The starting design is an 82-residue minibinder, modelled with its fifth strand, the following loop and its helix lying against an archaeal ACT domain-containing protein.

Target sequence: MMEIVSVFIQNMPGRLSQIMRELERFAIHGFSISDAGDFGIVQLCVEEPRAAMERLKQHDLIAHLTPALGIGKGDMNTVIEAFEEAGINIDEAIYAAIIDGEPMAVLKVSDTEHALDVLESTGITYR

Starting binder sequence: SSKLKLLEEDPDGRRKFRYEDDDDDDDDEIELVIERDPKSGNYDLDAYRNGEHIAHPRIPPIKSDERLIRFAEKFVEFVKQQ

Here is the predicted structure of the unmutated complex.
């Protein structure tokens, strides 16, 4: 189980640039933006997520750590089907993350403990 | 149906809300104060957890009260994810 950094931002272009400037010394493997009109949520997959979160908070950004699952690209169809059968929703995804040179999807799910049980029963390697 | 319940509204328009989620056993009391700066016309939002100030987020220039309340509600939902 890995952690990603979730950031609440106002709907404005300069906020993503601010995040990227503050995290320029961190290895960012991927990110996604969910737009909700007046605000958005940026989800970032970074190498040192707690340190990155604290850096953002020091610069008046509202951030927290979110549990997530790293799944290899070749396993995604199997995982999607298993979660559907188990009633687990994938709430958010960073689909284009690169971790140690491997293309991966990083998933935020509705029931983390249940999702782990499902993954362990399938034998799929996850991060 | 907003999870923000109005507790107080002052004569100057300052409003205090409590965030209520019937499905949540969390004992934390989350309250919000929304007021309009009379000089700028912009809104200020301050969030409190158990009486302690926890956030003063930057607010985009929202003109509709419906959108402002939705913004505040979603902000609290984000802050509660720990």
């Amino acid at each position: 189980m890995m952690e990603i950094v979730s950031v609440f931002i106002q709907n404005m272009p300069g906020r993503l640039s601010q995040i990227m400037r503050e995290l320029e010394r961190f290895a960012i493997h991927g990110f996604s933006i969910s737009d909700a009109g007046d605000f958005g949520i940026v989800q970032l997959c970074v190498e040192e997520p707690r340190a990155a979160m604290e850096r953002l908070k020091q610069h008046d950004l509202i951030a927290h750590l979110t549990p997530a699952l790293g799944i290899g690209k070749g396993d995604m169809n199997t995982v999607i089907e298993a979660f559907e059968e188990a009633g687990i929703n994938i709430d958010e995804a960073i689909y284009a993350a690169i971790i140690d040179g491997e293309p991966m999807a990083v998933l935020k799910v509705s029931d983390t403990e249940h999702a782990l049980d499902v993954l362990e029963s399938t034998g799929i390697t996850y991060r | 149906s907003s999870k923000l319940k109005l507790l107080e509204e002052d004569p100057d328009g300052r409003r205090k809300f409590r965030y209520e989620d019937d499905d949540d056993d969390d004992d934390d009391e989350i309250e919000l104060v929304i007021e309009r700066d009379p000089k700028s016309g912009n809104y200020d939002l301050d969030a409190y957890r158990n009486g302690e100030h926890i956030a003063h987020p930057r607010i985009p220039p929202i003109k509709s009260d419906e959108r402002l309340i939705r913004f505040a509600e979603k902000f609290v939902e984000f802050v509660k994810q720990q």

The binder's helix presents Phe71, Phe75 and Phe78 to a largely hydrophobic strand surface around the target's Phe8. Alongside, binder Arg67 forms a salt bridge with target Asp38, and the backbone of binder Arg58 hydrogen-bonds to target Gln10. All structures and changes in binding are computational predictions, and none has been confirmed by measurement. Each round modifies the parent sequence, the best design so far. Substituted residues always belong to the binder, and the residues they contact to the target.

The first round pairs Phe71Tyr, at a ring touching Phe8, Asp38 and Phe39, with Gln81Arg, beside His64. The predicted consequence for complex formation is a loss. The variant cannot be placed reliably on the target, so neither the added hydroxyl nor the added charge can be assigned the cost.

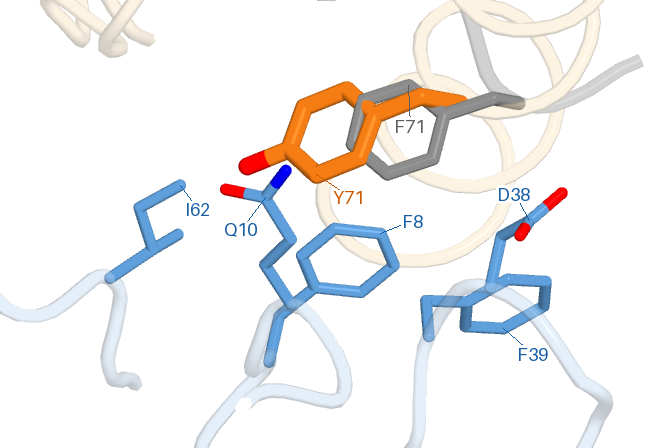
Phe71Tyr near target Phe8, Asp38 and Phe39, with the old side chain gray, the new one orange and target residues blue. Only one of the repeated predictions is pictured each time, with dashes for its possible hydrogen bonds; the discussion ignores those that don't recur across predictions.

Round two combines Ile59Thr, Arg67Met, Lys74Ile and Phe78Tyr. Ile59 grazes Gln10, Arg67 pairs with Asp38, Lys74 rests on Phe39, and Phe78 nestles among Ser6, Val7, Phe8, Ile41 and Ile62 to His64. Against the parent sequence, predicted binding is judged worse. The pose is uncertain, though methionine cannot preserve the salt bridge.

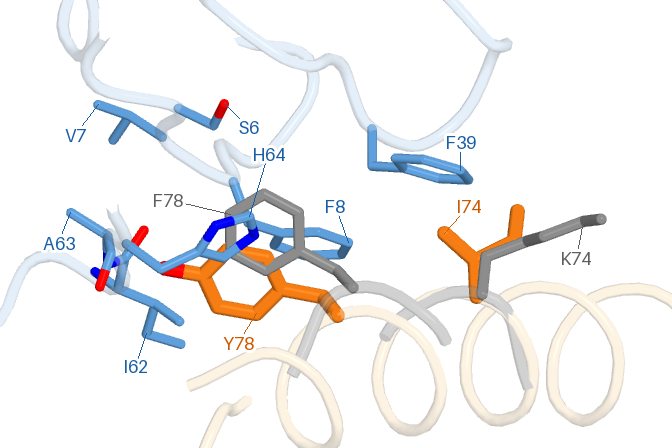
Phe78Tyr and Lys74Ile, overlaid on the parent pose near target Phe8, Phe39 and His64.

Round three makes Arg58Leu, removing a charge that lies by Gln10 and close to the like-charged Arg15, and Phe78Ile, in the site around Phe8 and Ile41. The modelled interface binds worse. No dependable structure emerges, but losing the broad ring may outweigh any relief of repulsion.

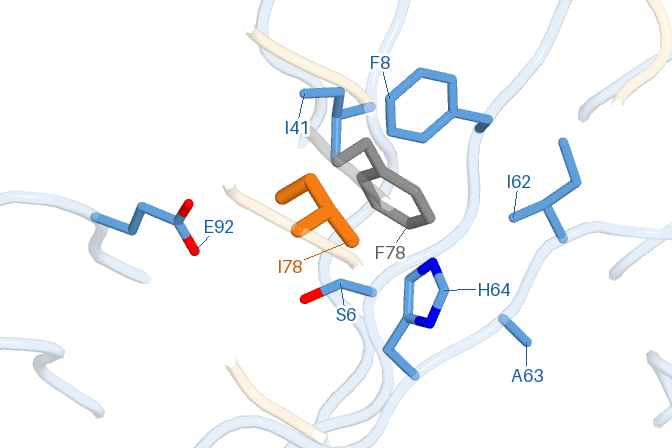
Phe78Ile among target Phe8, Ile41, Ile62 and His64.

In round four, Arg67Asp and Lys74Gln alter the partners of Asp38 and Phe39, while Phe75Leu replaces a ring against Phe8 and Ile62. The variant shows reduced predicted binding. Its placement is unresolved, although an aspartate facing Asp38 would plausibly turn attraction into repulsion.

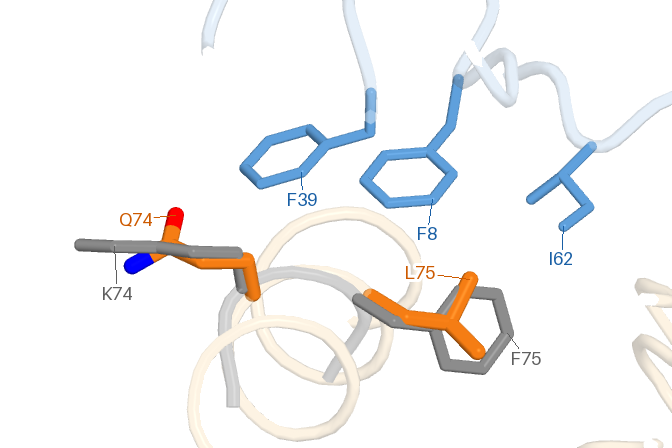
Phe75Leu and Lys74Gln beside target Phe8, Phe39 and Ile62.

Round five introduces Arg58Leu by Gln10, Arg67Phe by Asp38, and Phe71Trp and Phe75Trp over Phe8. This variant is expected to associate less readily than the parent sequence. Crowding and the missing salt bridge are both possible causes, with no trustworthy model to separate them.

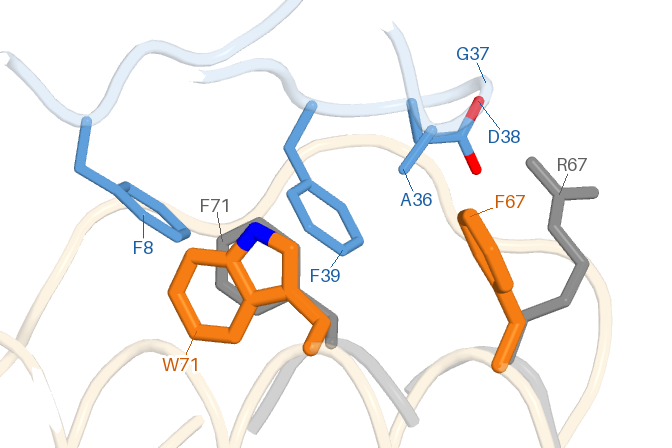
Phe71Trp and Arg67Phe near target Phe8, Asp38 and Phe39.

Round six changes three neighbours of Asp38 through Ile62Pro, Arg67Tyr and Phe71Ala. Should these be adopted, the target is predicted to be held more weakly. The geometry remains unsettled, but alanine would probably leave much of Phe8 and Phe39 uncovered.

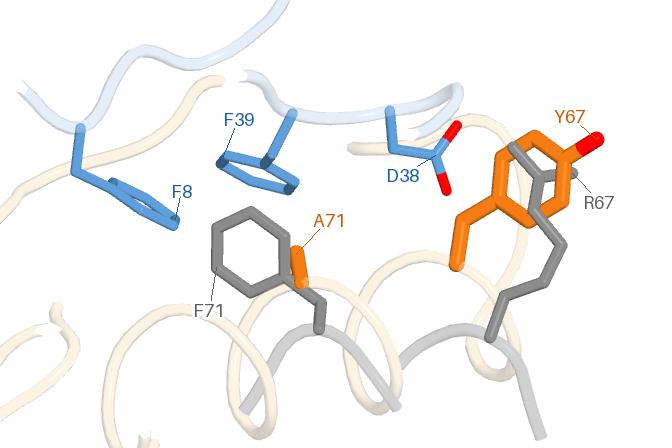
Phe71Ala and Arg67Tyr facing target Phe8, Asp38 and Phe39.

Round seven brings Pro60Val beside Gln10, Arg67Lys opposite Asp38, and Phe75Ile and Phe78Trp over Phe8 and Ile62. The computed consequence for complex formation is no appreciable difference, and the parent sequence stays. The substitutions broadly conserve charge and hydrophobicity, which may explain the tie, though this pose too is doubtful.

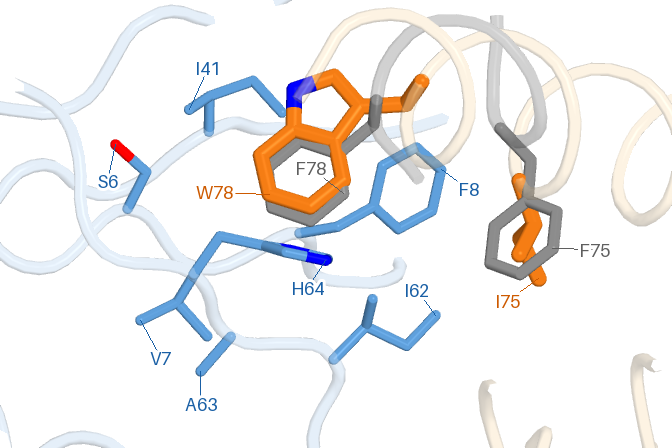
Phe78Trp and Phe75Ile near target Phe8, Ile41 and Ile62.

Round eight tests Phe78Trp, in the site around Ile41, with Arg58Gln, next to Gln10 and Arg15. Predicted binding is judged worse. No reliable contacts explain this, and since tryptophan also featured in the preceding tie, it cannot simply be blamed.

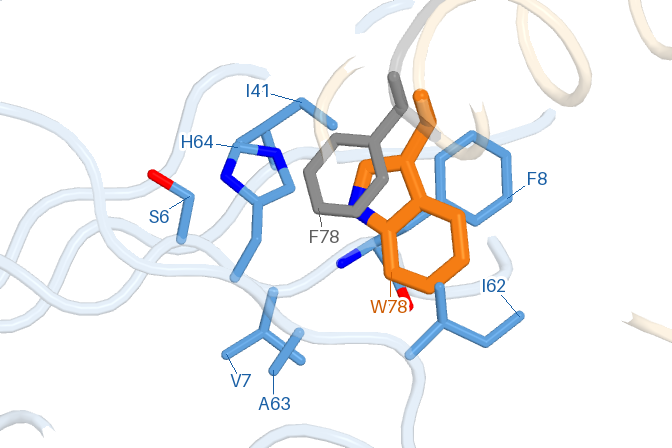
Phe78Trp, overlaid on the parent pose among target Phe8, Ile41 and His64.

Round nine combines Ile62Tyr, by Asp38, with Phe71Leu, Phe75Lys and Phe78Met, replacing every ring that covers Phe8. The interface is computed to bind worse. No clear arrangement is found, but exchanging aromatic surface for aliphatic and charged groups probably suits this patch poorly.

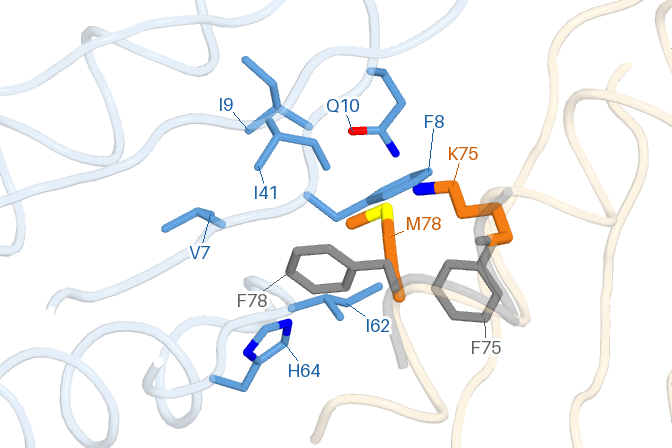
Phe78Met and Phe75Lys, overlaid on the parent pose near target Phe8, Ile41 and Ile62.

Round ten again applies Phe71Leu and Phe78Met around Phe8, now with Lys74Tyr against Phe39. The variant shows reduced binding in the prediction. Its orientation is uncertain, and a new ring at position 74 seems not to compensate for those removed.

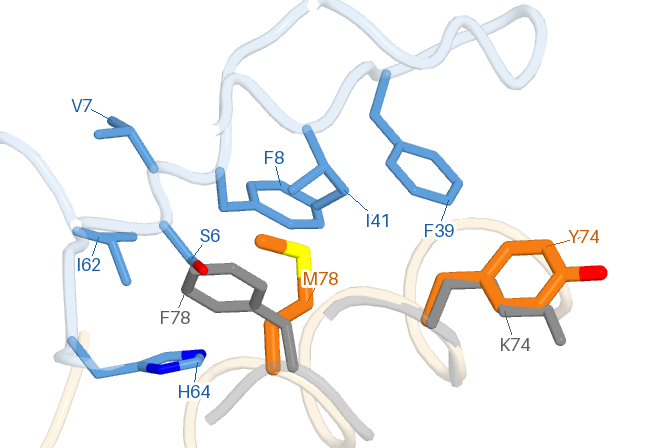
Phe78Met and Lys74Tyr, overlaid on the parent pose near target Phe8, Phe39 and Ile41.

Round eleven makes Arg58Tyr by Gln10, Ile62Arg and Arg67Lys by Asp38, and Gln81Ser by His64. The variant is predicted to associate less readily. Without a credible model of the complex, the cause stays open.

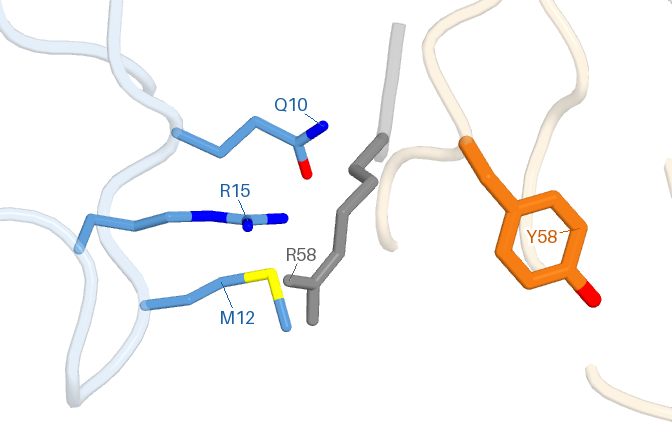
Arg58Tyr near target Gln10, Met12 and Arg15.

Round twelve joins His56Lys and Pro57Gln in the strand to Phe71Tyr and Phe75Ala in the helix. His56 has no persistent partner, Pro57 only brushes Gln10 and Ile62, and both rings touch Phe8. With these substitutions, the target is expected to be held more tightly, and all four enter the parent sequence.

Lys56 now meets Asp60, while Gln57 hydrogen-bonds to the backbone of Phe8 and leans on Ile62. Tyr71 touches Phe8, Gln10 and Phe39, and Ala75 retains contact with Phe8. Elsewhere, binder Lys74 reaches Phe8, Ile59 meets Gln10 and Pro60 meets Met12. Binder Arg58 no longer lies close to Arg15, and binder Ile62 leaves Asp38. The smaller residue at position 75 may let the binder settle while the strand gains a polar anchor, but no substitution is isolated.

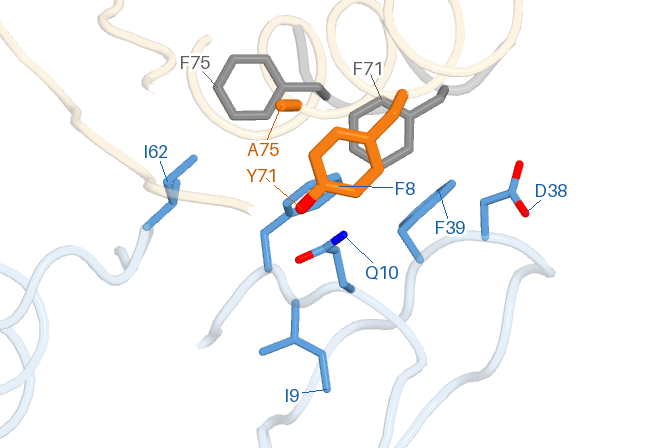
Phe71Tyr and Phe75Ala near target Phe8, Gln10 and Phe39.

Round thirteen couples Asp10Lys, in the first strand and without a lasting target contact, with Pro60Ala, in the loop against Gln10 and Met12. The predicted consequence is a large gain in complex formation, and both are carried forward. Ala60 still touches Met12 and adds a backbone hydrogen bond to Gln10, plausibly because alanine supplies the amide hydrogen that proline lacks. Lys10 finds no regular partner, although an indirect effect of its charge cannot be excluded.

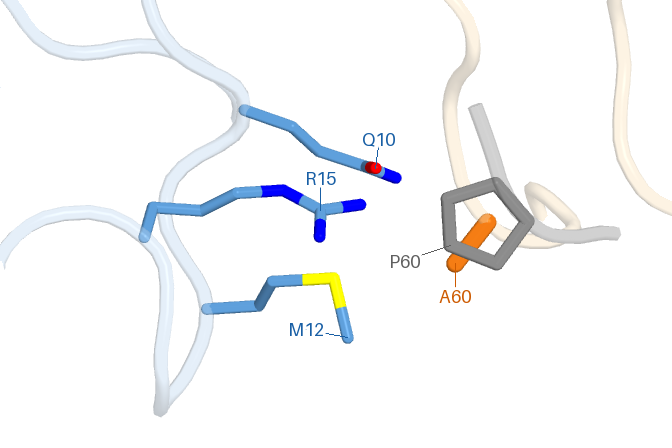
Pro60Ala beside target Gln10, Met12 and Arg15.

Round fourteen introduces Ile62Gln, Tyr71Asn and Lys74Gln. Binder Ile62 only skims Gln10, and Lys74 lies across Phe8 and Phe39. Tyr71 by now touches Phe8, Gln10, Asp38 and Phe39 and hydrogen-bonds to the Gln10 backbone. Predicted binding is judged far worse. The variant has no well-defined placement, and asparagine probably offers neither the reach nor the surface of tyrosine.

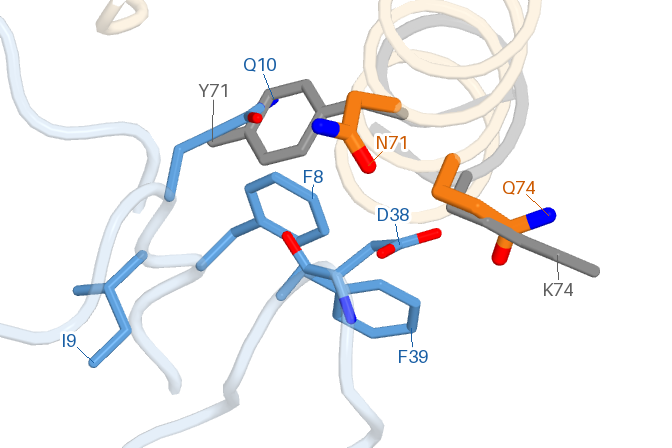
Tyr71Asn and Lys74Gln near target Phe8, Gln10 and Phe39.

Round fifteen makes Arg67Glu, at the salt bridge to Asp38, and Phe78Met, in the site around Ile41. The modelled interface binds far worse. Glu67 puts a negative charge close to Asp38, and Met78 loses Ile62. Binder Ile59 and Tyr71 also disengage from Gln10. Repulsion and poorer filling probably both contribute, despite a new hydrogen bond from binder Gln82 to the Ala63 backbone.

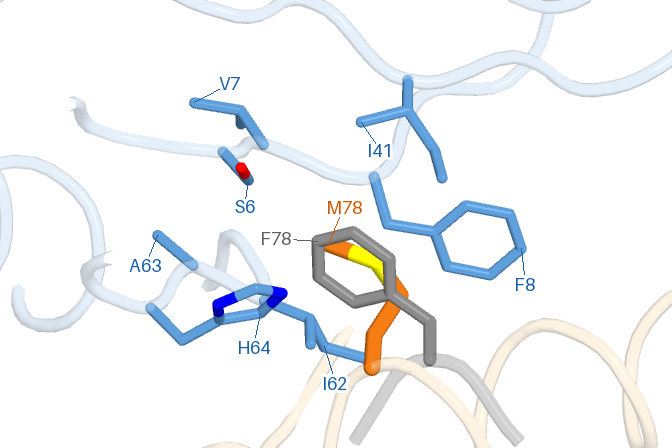
Phe78Met among target Phe8, Ile41, Ile62 and His64.

Round sixteen revisits the partners of Asp38 and Ile41 with Arg67Gly and Phe78Ile. The variant shows greatly reduced predicted binding. Gly67 makes no sustained contact, Ile78 keeps only Phe8 and Ile41, and binder Tyr71 loses Asp38, although Gln82 again bonds to Ala63. Repulsion is thus apparently not required for a large loss, and glycine may also loosen the helix.

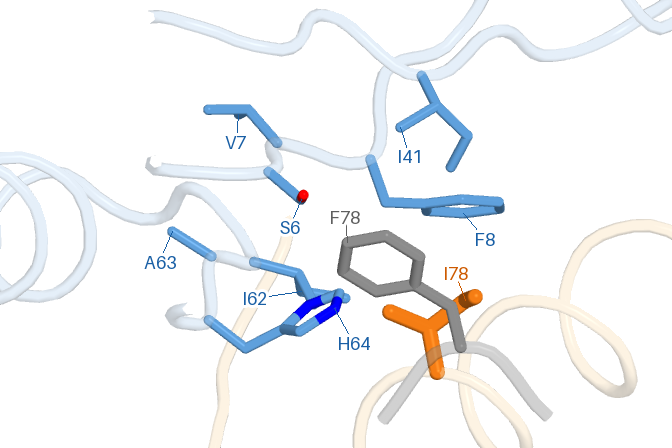
Phe78Ile among target Ser6, Phe8, Ile41 and His64.

Round seventeen combines Ala60Gly, by Gln10 and Met12, with Tyr71Phe and Lys74Glu, both over Phe8 and Phe39. The variant is expected to associate less readily. Gly60 keeps its backbone hydrogen bond but loses Met12, Phe71 keeps its packing but cannot bond to Gln10, and Glu74 retains both aromatic neighbours. Binder Pro61 gains a backbone bond to Gln10, while Ile59, Val79 and Gln81 shed contacts. The missing methyl and hydroxyl are plausible causes, though the charge reversal may also count.

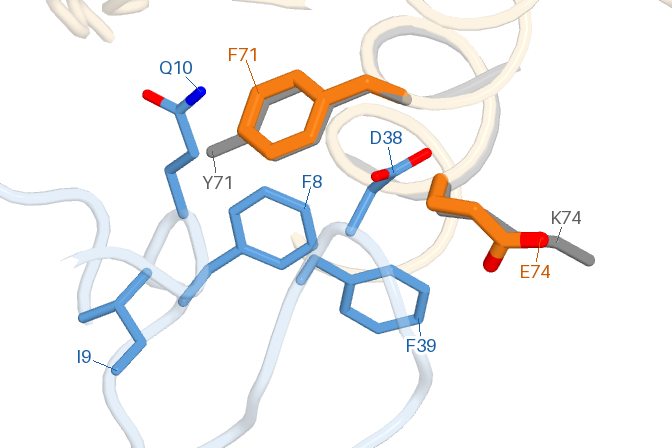
Tyr71Phe and Lys74Glu near target Phe8, Gln10 and Phe39.

Round eighteen makes Gln57Glu, Ala60Leu and Tyr71Phe, altering residues that hydrogen-bond to Phe8 (position 57) and Gln10 (positions 60 and 71). The target is predicted to be held far more weakly. Glu57 loses its bond to the Phe8 backbone, Phe71 loses the Gln10 bond and the Asp38 contact, and Leu60 keeps its backbone bond but misses Met12. New backbone bonds from binder Arg58 to Arg15 and Asp60 do not compensate, suggesting that the side-chain hydrogen-bond donors matter.

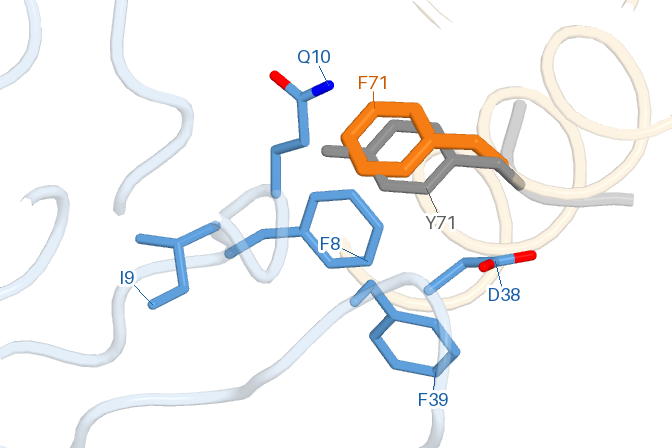
Tyr71Phe near target Phe8, Ile9, Gln10 and Phe39.

Round nineteen introduces Lys16Arg and Ala47Ile, at strand positions without stable target contacts, and Ile62Leu, at the loop residue that skims Gln10. The computed consequence for complex formation is a gain, and all three are kept. Leu62 rests against Asp38, Ile47 lightly touches the target's Ile62, and Arg16 stays unengaged. Binder Phe78 regains Ala63, while Val79 loses Ile62. A better fit at the edge of the site is plausible, but these small changes do not fully explain the result.

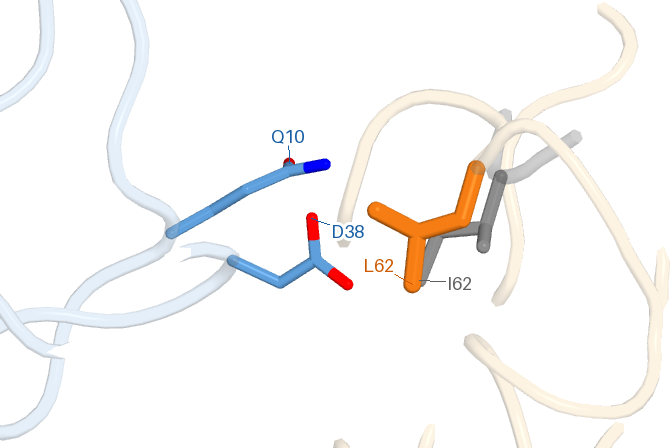
Ile62Leu beside target Gln10 and Asp38.

This last variant is the best overall, with a confidently modelled interface and far better predicted binding than the starting design. It accumulates the substitutions of rounds twelve, thirteen and nineteen.

Final binder sequence: SSKLKLLEEKPDGRRRFRYEDDDDDDDDEIELVIERDPKSGNYDLDIYRNGEHIAKQRIAPLKSDERLIRYAEKAVEFVKQQ

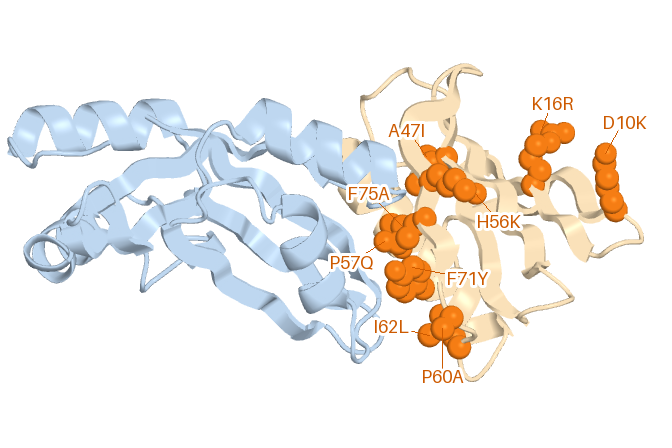
The whole final complex, with the target pale blue, the binder pale orange and side chains that differ from the start as orange spheres.

Because every round changes several residues, the preferences at individual positions remain inferences. The predictions favor covering the target's hydrophobic strands with phenylalanine at binder position 78 and tyrosine at 71, whose hydroxyl can also reach the Gln10 backbone. Between them, a small alanine at 75 and the long lysine at 74 adjoin Phe8. Around this core, they favor glutamine at 57 to bond with the Phe8 backbone, alanine at 60 to bond with Gln10 while touching Met12, and lysine at 56 near Asp60. The target's Asp38 appears best served by arginine at 67, with leucine at 62 alongside. The predictions argue against acidic residues at 57 or 67, against giving up the ring at 71 or 78, and against losing the hydrogen bonds to the target's backbone.